# A helical minibinder against a Fic-like C-terminal domain protein

A proline at the start of a helix marked the target site, between a leucine-rich helix and a patch of polar and charged side chains. The target was the Filamentation induced by cAMP protein Fic-like C-terminal domain-containing protein from Gammaproteobacteria, and its partner was a 92-residue minibinder.

Target sequence: MLEMILRALEQSLTPQVGELLAALKGEMSREAIQSALQLQDRKSFRERYLQPALNAGWIEMTLPDKPNSRLQKYRLTAEGAVQRRQQ

Starting binder: SFNYFMKAGDELQEFYEYLIRDARKMSKEELLRVLRRTYRRVSKYLREFRREIRKHPEEVTRKVYFYFIWFVRTRRLLRILIRELEEDIRAQ

The two are predicted to dock like this:
């Protein structure tokens, strides 16, 4: 019971992640996503937008074997597409 | 202004981070009281937010809209969690 409640609170869609899911079209680089959201601060973008969306499983890397690749892009997962439609 | 509601949303999200850290030290009854209090706060903000949107619909930006959706979804989630915890306590 307690762990289920905590997990549900942790995995709730934030306004920031909601904006990211809405802005994501096809496969986009980190820089393209950040630019589409008009965000200047790279650390804030990573901490409040990108990483939470990855952790929730709503977006995924196109090159998961090469997490630091300059060719890395991000796309919606099936779960992420469901979340976006419910917005 | 809509900034009031967006700041309230940010503060409630920070509160959730602290709750997640401390909830393991709480009894089920303590957690239920916290969830009920939070539900009342979110419900009040949501009523006020809806009223402000009705007054100034042309000022609802995309960012404001996502905060509004967050309040709607959070109120619903809290109601579900409260009901589940009440049933769990009752079954003891």
């Amino acid at each position: 019971m307690l762990e289920m409640i905590l997990r549900a609170l942790e995995q709730s869609l934030t306004p920031q992640v909601g904006e990211l899911l809405a802005a994501l079209k096809g496969e986009m680089s980190r820089e393209a996503i950040q630019s589409a959201l008009q965000l200047q601060d790279r650390k804030s973008f990573r901490e409040r937008y990108l990483q939470p969306a990855l952790n929730a499983g709503w977006i995924e890397m196109t090159l998961p074997d090469k997490p630091n690749s300059r060719l890395q892009k991000y796309r919606l997962t099936a779960e992420g597409a469901v979340q976006r439609r419910q917005q | 202004s809509f900034n009031y509601f967006m700041k309230a949303g940010d503060e409630l999200q920070e509160f959730y981070e602290y709750l997640i850290r401390d909830a393991r030290k709480m009894s089920k009854e303590e957690l239920l009281r916290v969830l009920r209090r939070t539900y009342r706060r979110v419900s009040k903000y949501l009523r006020e937010f809806r009223r402000e949107i009705r007054k100034h619909p042309e000022e609802v930006t995309r960012k404001v809209y996502f905060y509004f959706i967050w309040f709607v979804r959070t109120r619903r989630l809290l109601r579900i969690l409260i009901r589940e915890l009440e049933e769990d306590i009752r079954a003891q």

All structures and outcomes were computed, and none was confirmed by experiment. Each mutant was made from, and compared with, the best design so far, called the reference.

## 1. D10P/R24K

D10P/R24K was predicted to underperform the starting reference. In binder helix 1, D10 had grazed target Q16, while R24 had rested on target L2 and L6 and formed a salt bridge with E3. The mutant could not be placed reliably. Proline may have disturbed the helix, or lysine may have replaced arginine poorly.

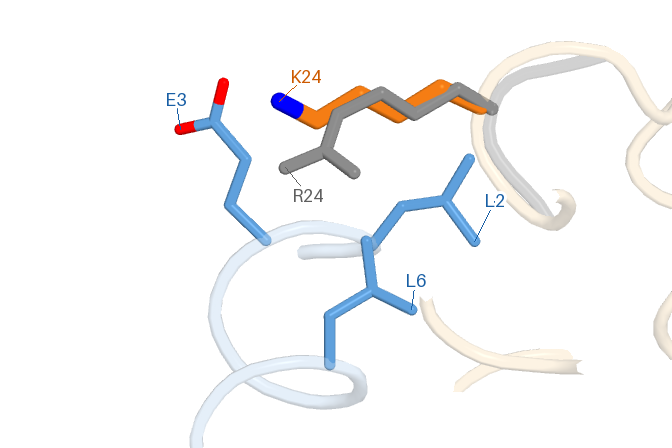
R24K beside target L2, E3 and L6, with the old side chain gray, the new one orange and target residues blue. Each close-up shows one of several predicted models, with close polar atoms joined by dashes; some don't hold up in repeat predictions, and the text doesn't count them.

## 2. Y16W/W70L

The Y16W/W70L change seemed to hurt predicted binding. Y16 in binder helix 1 had lain against target L9, and W70 in helix 3 had covered target T14 and P15. No dependable complex emerged, so crowding at 16 and lost aromatic surface at 70 both remained possible causes.

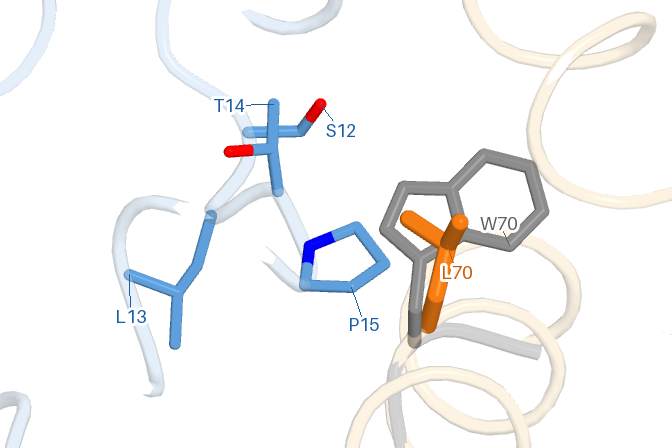
W70L laid onto the earlier design's pose, near target L13, T14 and P15.

## 3. I20V

I20V was neutral for modelled binding and was not kept. In binder helix 1, the smaller valine still met target L6 and E10 but lost L9. Binder L19 gained contact with L9, perhaps compensating.

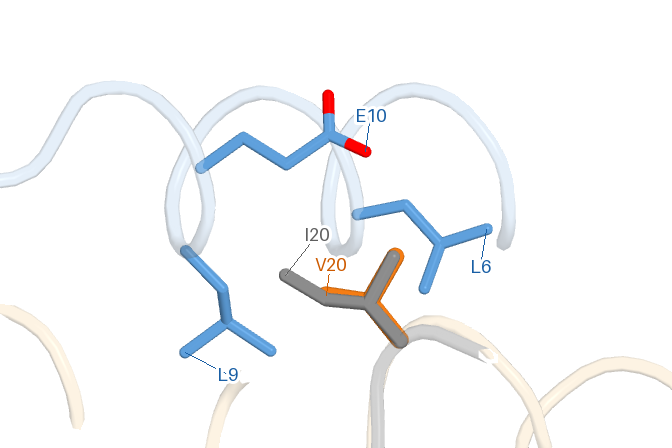
I20V with target L6, L9 and E10.

## 4. I20E/F66W

For I20E/F66W, binding was expected to fall. Binder I20 had faced target L6, L9 and E10, and F66 in helix 3 had nestled among target P15, G18, E19, A22 and Q87. The new arrangement was uncertain. Glutamate probably suited the greasy, partly acidic patch poorly, though tryptophan might also have been too large.

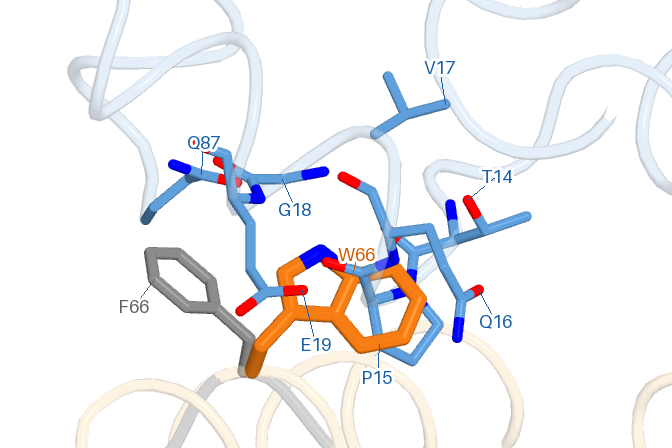
F66W laid onto the earlier design's pose, near target P15, G18, E19 and Q87.

## 5. A23Y/R73T

A23Y/R73T trailed the reference in the prediction. A23 in binder helix 1 had skimmed target L2 and L6, while R73 in helix 3 had touched target L13 and hydrogen-bonded to Q83. Tyrosine may have lacked room, but without a trustworthy complex or single edits the cause stayed open.

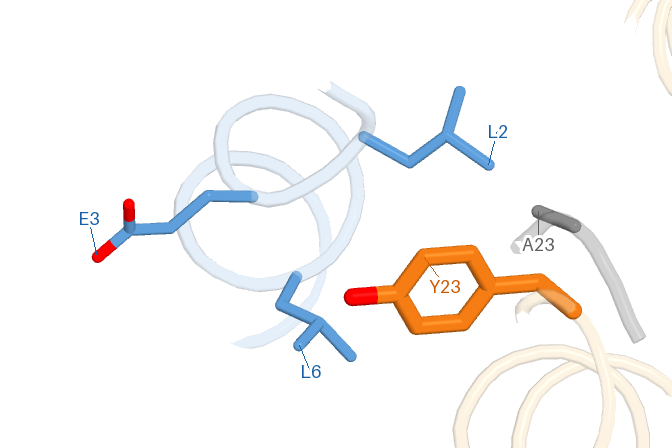
A23Y with target L2, E3 and L6.

## 6. K63R/I80R

The K63R/I80R change appeared to help predicted binding, and this mutant became the reference. In binder helix 3, K63 had scarcely reached target E19. R63 lay against it, formed a salt bridge with it and hydrogen-bonded to the backbone of target L37.

Binder R80 only brushed target A8, where isoleucine had made no lasting contact, and binder E84 gained target M4. Arginine's ability to serve two acceptors made R63 the likelier contributor, although neither edit was tested alone.

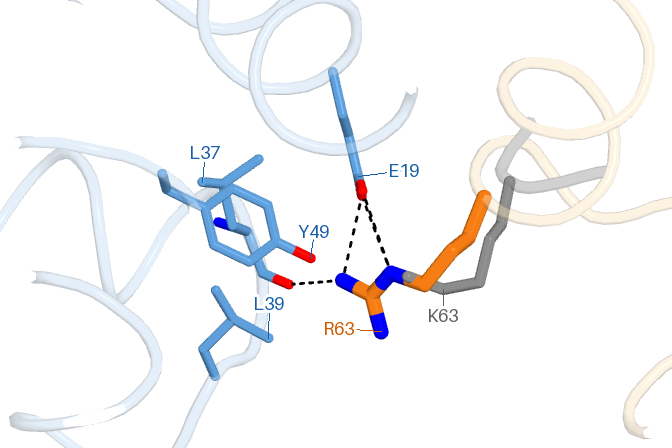
K63R with target E19, L37, L39 and Y49.

## 7. R24M/D88L

R24M/D88L was unfavorable for computed binding. Binder M24 touched target E3 but gave up the salt bridge and the contacts with L2 and L6. In helix 3, L88 met target M1 as aspartate had. Contacts shifted elsewhere too, with binder L77 gaining target L9 as Y16 lost it, and binder E84 leaving target M1 and M4. The missing charge pair was one plausible cause.

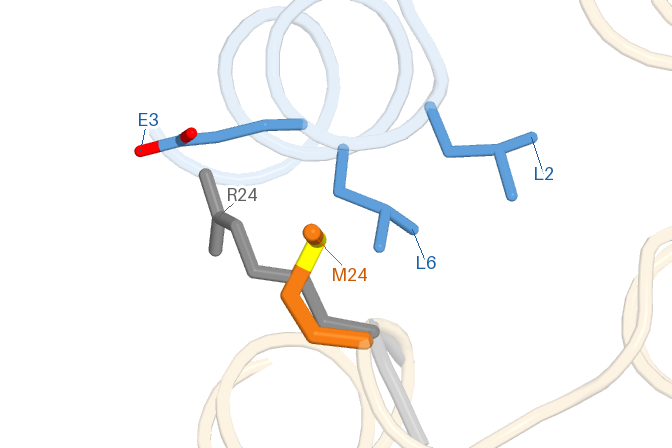
R24M with target L2, E3 and L6.

## 8. D10Y/A23T

With D10Y/A23T, the model expected binding to weaken. Binder position 10 traded a salt bridge with target R48 for a hydrogen bond and packing, while T23 settled against target L6. Binder Q13 and E17 gained polar links to target Q16 and R48, respectively, and binder E84 lost target M4. These mixed changes did not explain the decline.

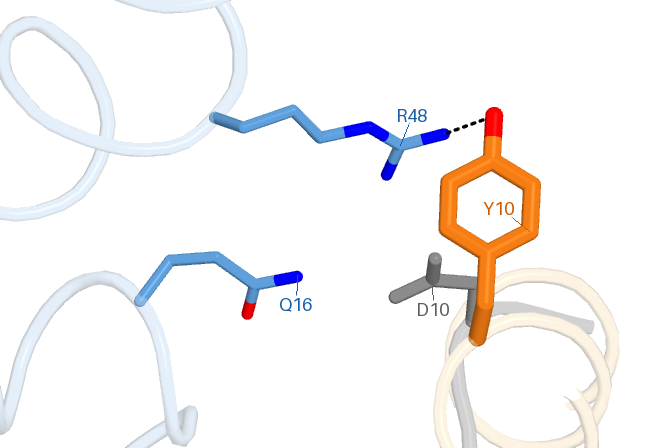
D10Y with target Q16 and R48.

## 9. R73L/L85Y

R73L/L85Y roughly matched the reference in the prediction and was not carried forward. In binder helix 3, L73 only grazed target L13, much as arginine had, while Y85 kept target I5 and added M1. Losses elsewhere, including the salt bridge from binder D10 to target R48, may have offset that addition.

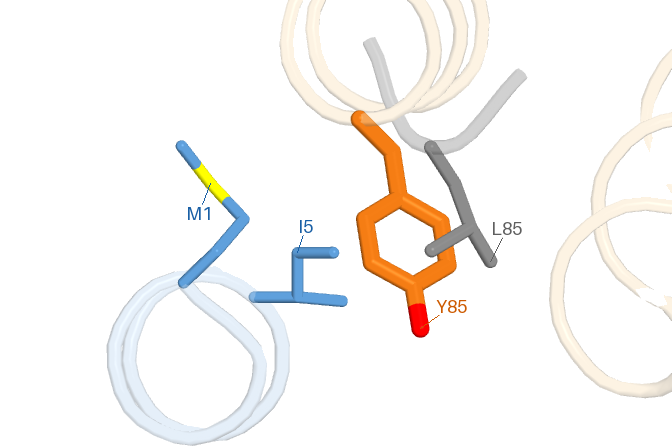
L85Y with target M1 and I5.

## 10. R24L/R62Y

The R24L/R62Y change seemed to hurt modelled binding severely. Binder R24 had paired with target E3, and R62 in helix 3 had paired with target E19 and hydrogen-bonded to the A36 backbone. No convincing complex was found, possibly because two positive charges facing acidic residues vanished together.

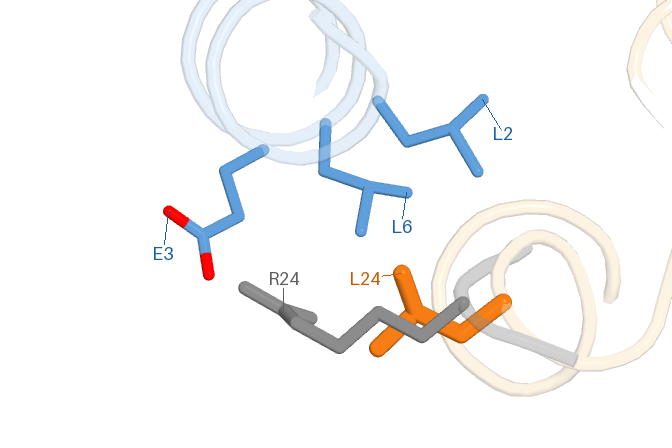
R24L with target L2, E3 and L6.

## 11. R62P/R73H

R62P/R73H was favorable for predicted binding and became the reference. Binder P62 gave up the links to target E19 and A36, and H73 dropped arginine's glancing contacts with target L13, Q86 and Q87. Neither new residue engaged the target steadily, so the contacts did not account for the gain. Proline was perhaps tolerated because it sat near the start of helix 3, where its missing amide hydrogen would matter less.

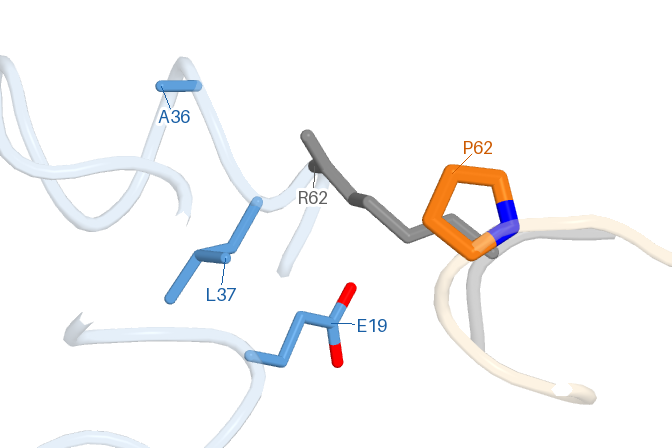
R62P with target E19, A36 and L37.

## 12. L85S/D88Y

For L85S/D88Y, binding was expected to hold, and the reference stayed. Binder position 85 switched from target I5 to M1, and Y88 kept aspartate's contact with M1. Binder K28 and L31 also reached that methionine as E84 left it, suggesting that the target's terminus accepted several packing arrangements.

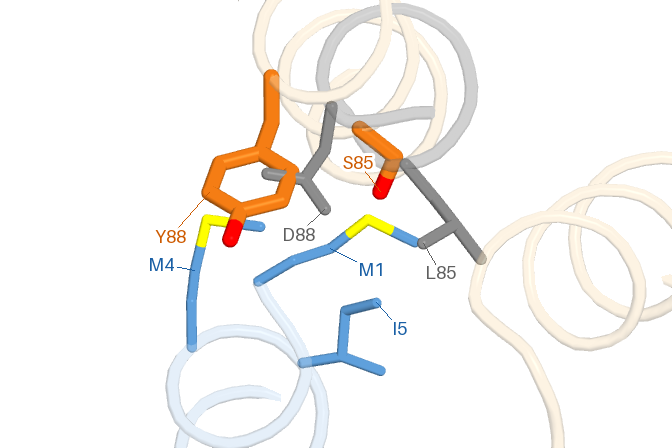
L85S/D88Y with target M1, M4 and I5.

## 13. Q13M/R24E

Q13M/R24E was computed to fall short of the reference. In binder helix 1, M13 kept target T14 and added P15, but E24 retained only a faint touch on target L2. Repulsion from target E3, formerly the salt-bridge partner, may have outweighed the extra packing.

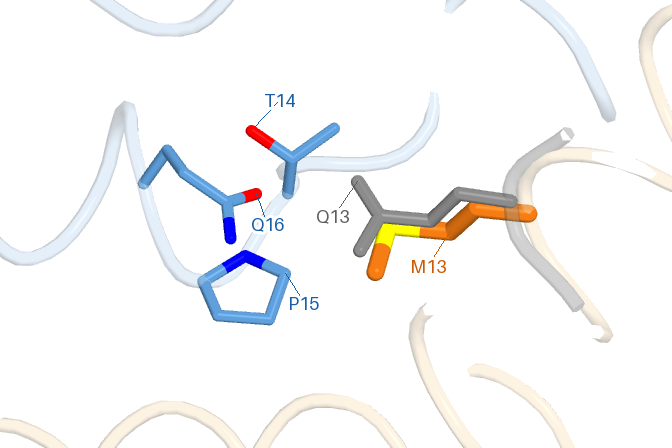
Q13M with target T14, P15 and Q16.

## 14. R63E/D88W

The R63E/D88W change appeared to damage predicted binding greatly. Binder R63 had linked target E19 and L37, and D88 had rested on target M1. The mutant's placement was unreliable. Charge reversal beside E19 offered a likely explanation, though a cost from the bulky tryptophan could not be excluded.

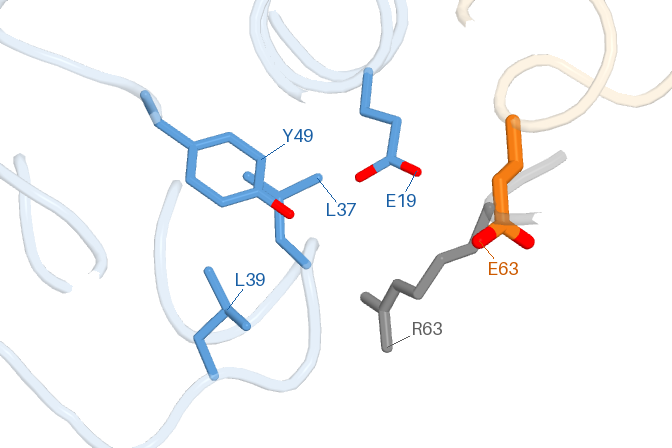
R63E with target E19, L37, L39 and Y49.

## 15. W70L/D88E

W70L/D88E was strongly unfavorable for modelled binding and gave no well-defined complex. Binder W70 had covered target T14 and P15 and donated a hydrogen bond to the L13 backbone, which a leucine side chain cannot do. D88E, beside target M1, was conservative, so suspicion fell on W70L, also present in mutant 2 but never tested alone.

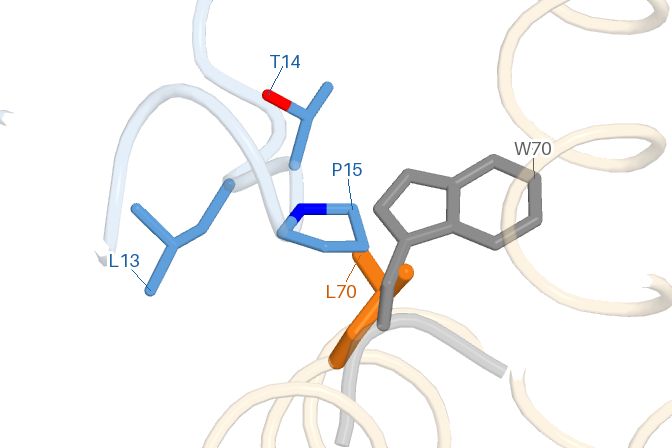
W70L with target L13, T14 and P15.

## 16. H73R

For H73R, the model expected binding to drop. Binder H73 had made no persistent contact, whereas arginine hydrogen-bonded to the backbone of target Q86 and leaned on Q87. This single reversal showed a predicted preference for histidine over arginine in this background, which the contacts did not explain.

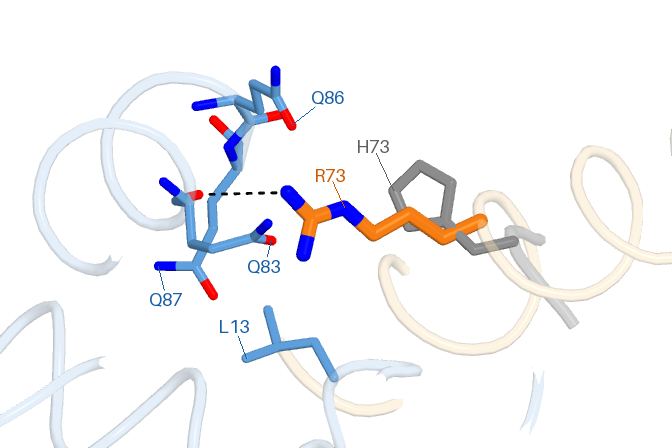
H73R with target L13, Q83, Q86 and Q87.

## 17. T74Q

T74Q was predicted to outperform the reference by a wide margin and was kept. In binder helix 3, threonine had made no stable contact, while glutamine hydrogen-bonded to target Q11. Its longer side chain presumably carried an amide within reach of that loop residue. The gain came despite a lost hydrogen bond between binder D10 and target Q16.

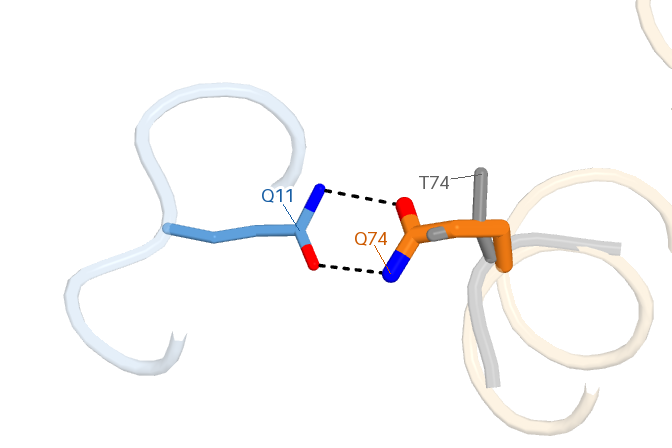
T74Q with target Q11.

## What the target wanted from a binder

The best design was mutant 17, which carried R62P/K63R/R73H/T74Q/I80R and ranked far above the start, with a confidently predicted interface.

Final binder: SFNYFMKAGDELQEFYEYLIRDARKMSKEELLRVLRRTYRRVSKYLREFRREIRKHPEEVTPRVYFYFIWFVHQRRLLRRLIRELEEDIRAQ

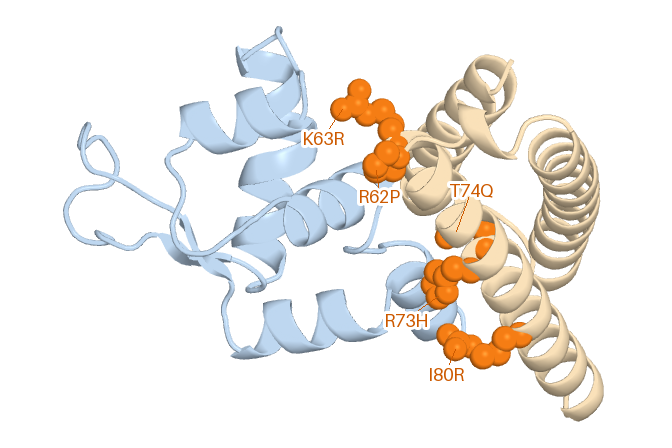
The final complex, with the target pale blue, the binder pale orange and side chains that differ from the start as orange spheres.

The predictions favored aromatic binder residues F66, Y67 and W70 around target P15, and nonpolar surface from binder positions 16, 19, 20, 31, 77, 81 and 85 along the target helix bearing I5, A8 and L9. Around this core they favored glutamine at 74 for target Q11, arginine at 63 for target E19 and the L37 backbone, and arginine at 24 for target L2, E3 and L6. Only the advantages of Q74 and of histidine over arginine at 73 were isolated by single edits. Binder position 20 tolerated valine, and 85 appeared permissive.

The predictions disfavored mutants that replaced binder D10, R24 or W70, enlarged A23, or placed glutamate at 20, 24 or 63, close to the target's own acidic residues. Each of those warnings rested on paired edits.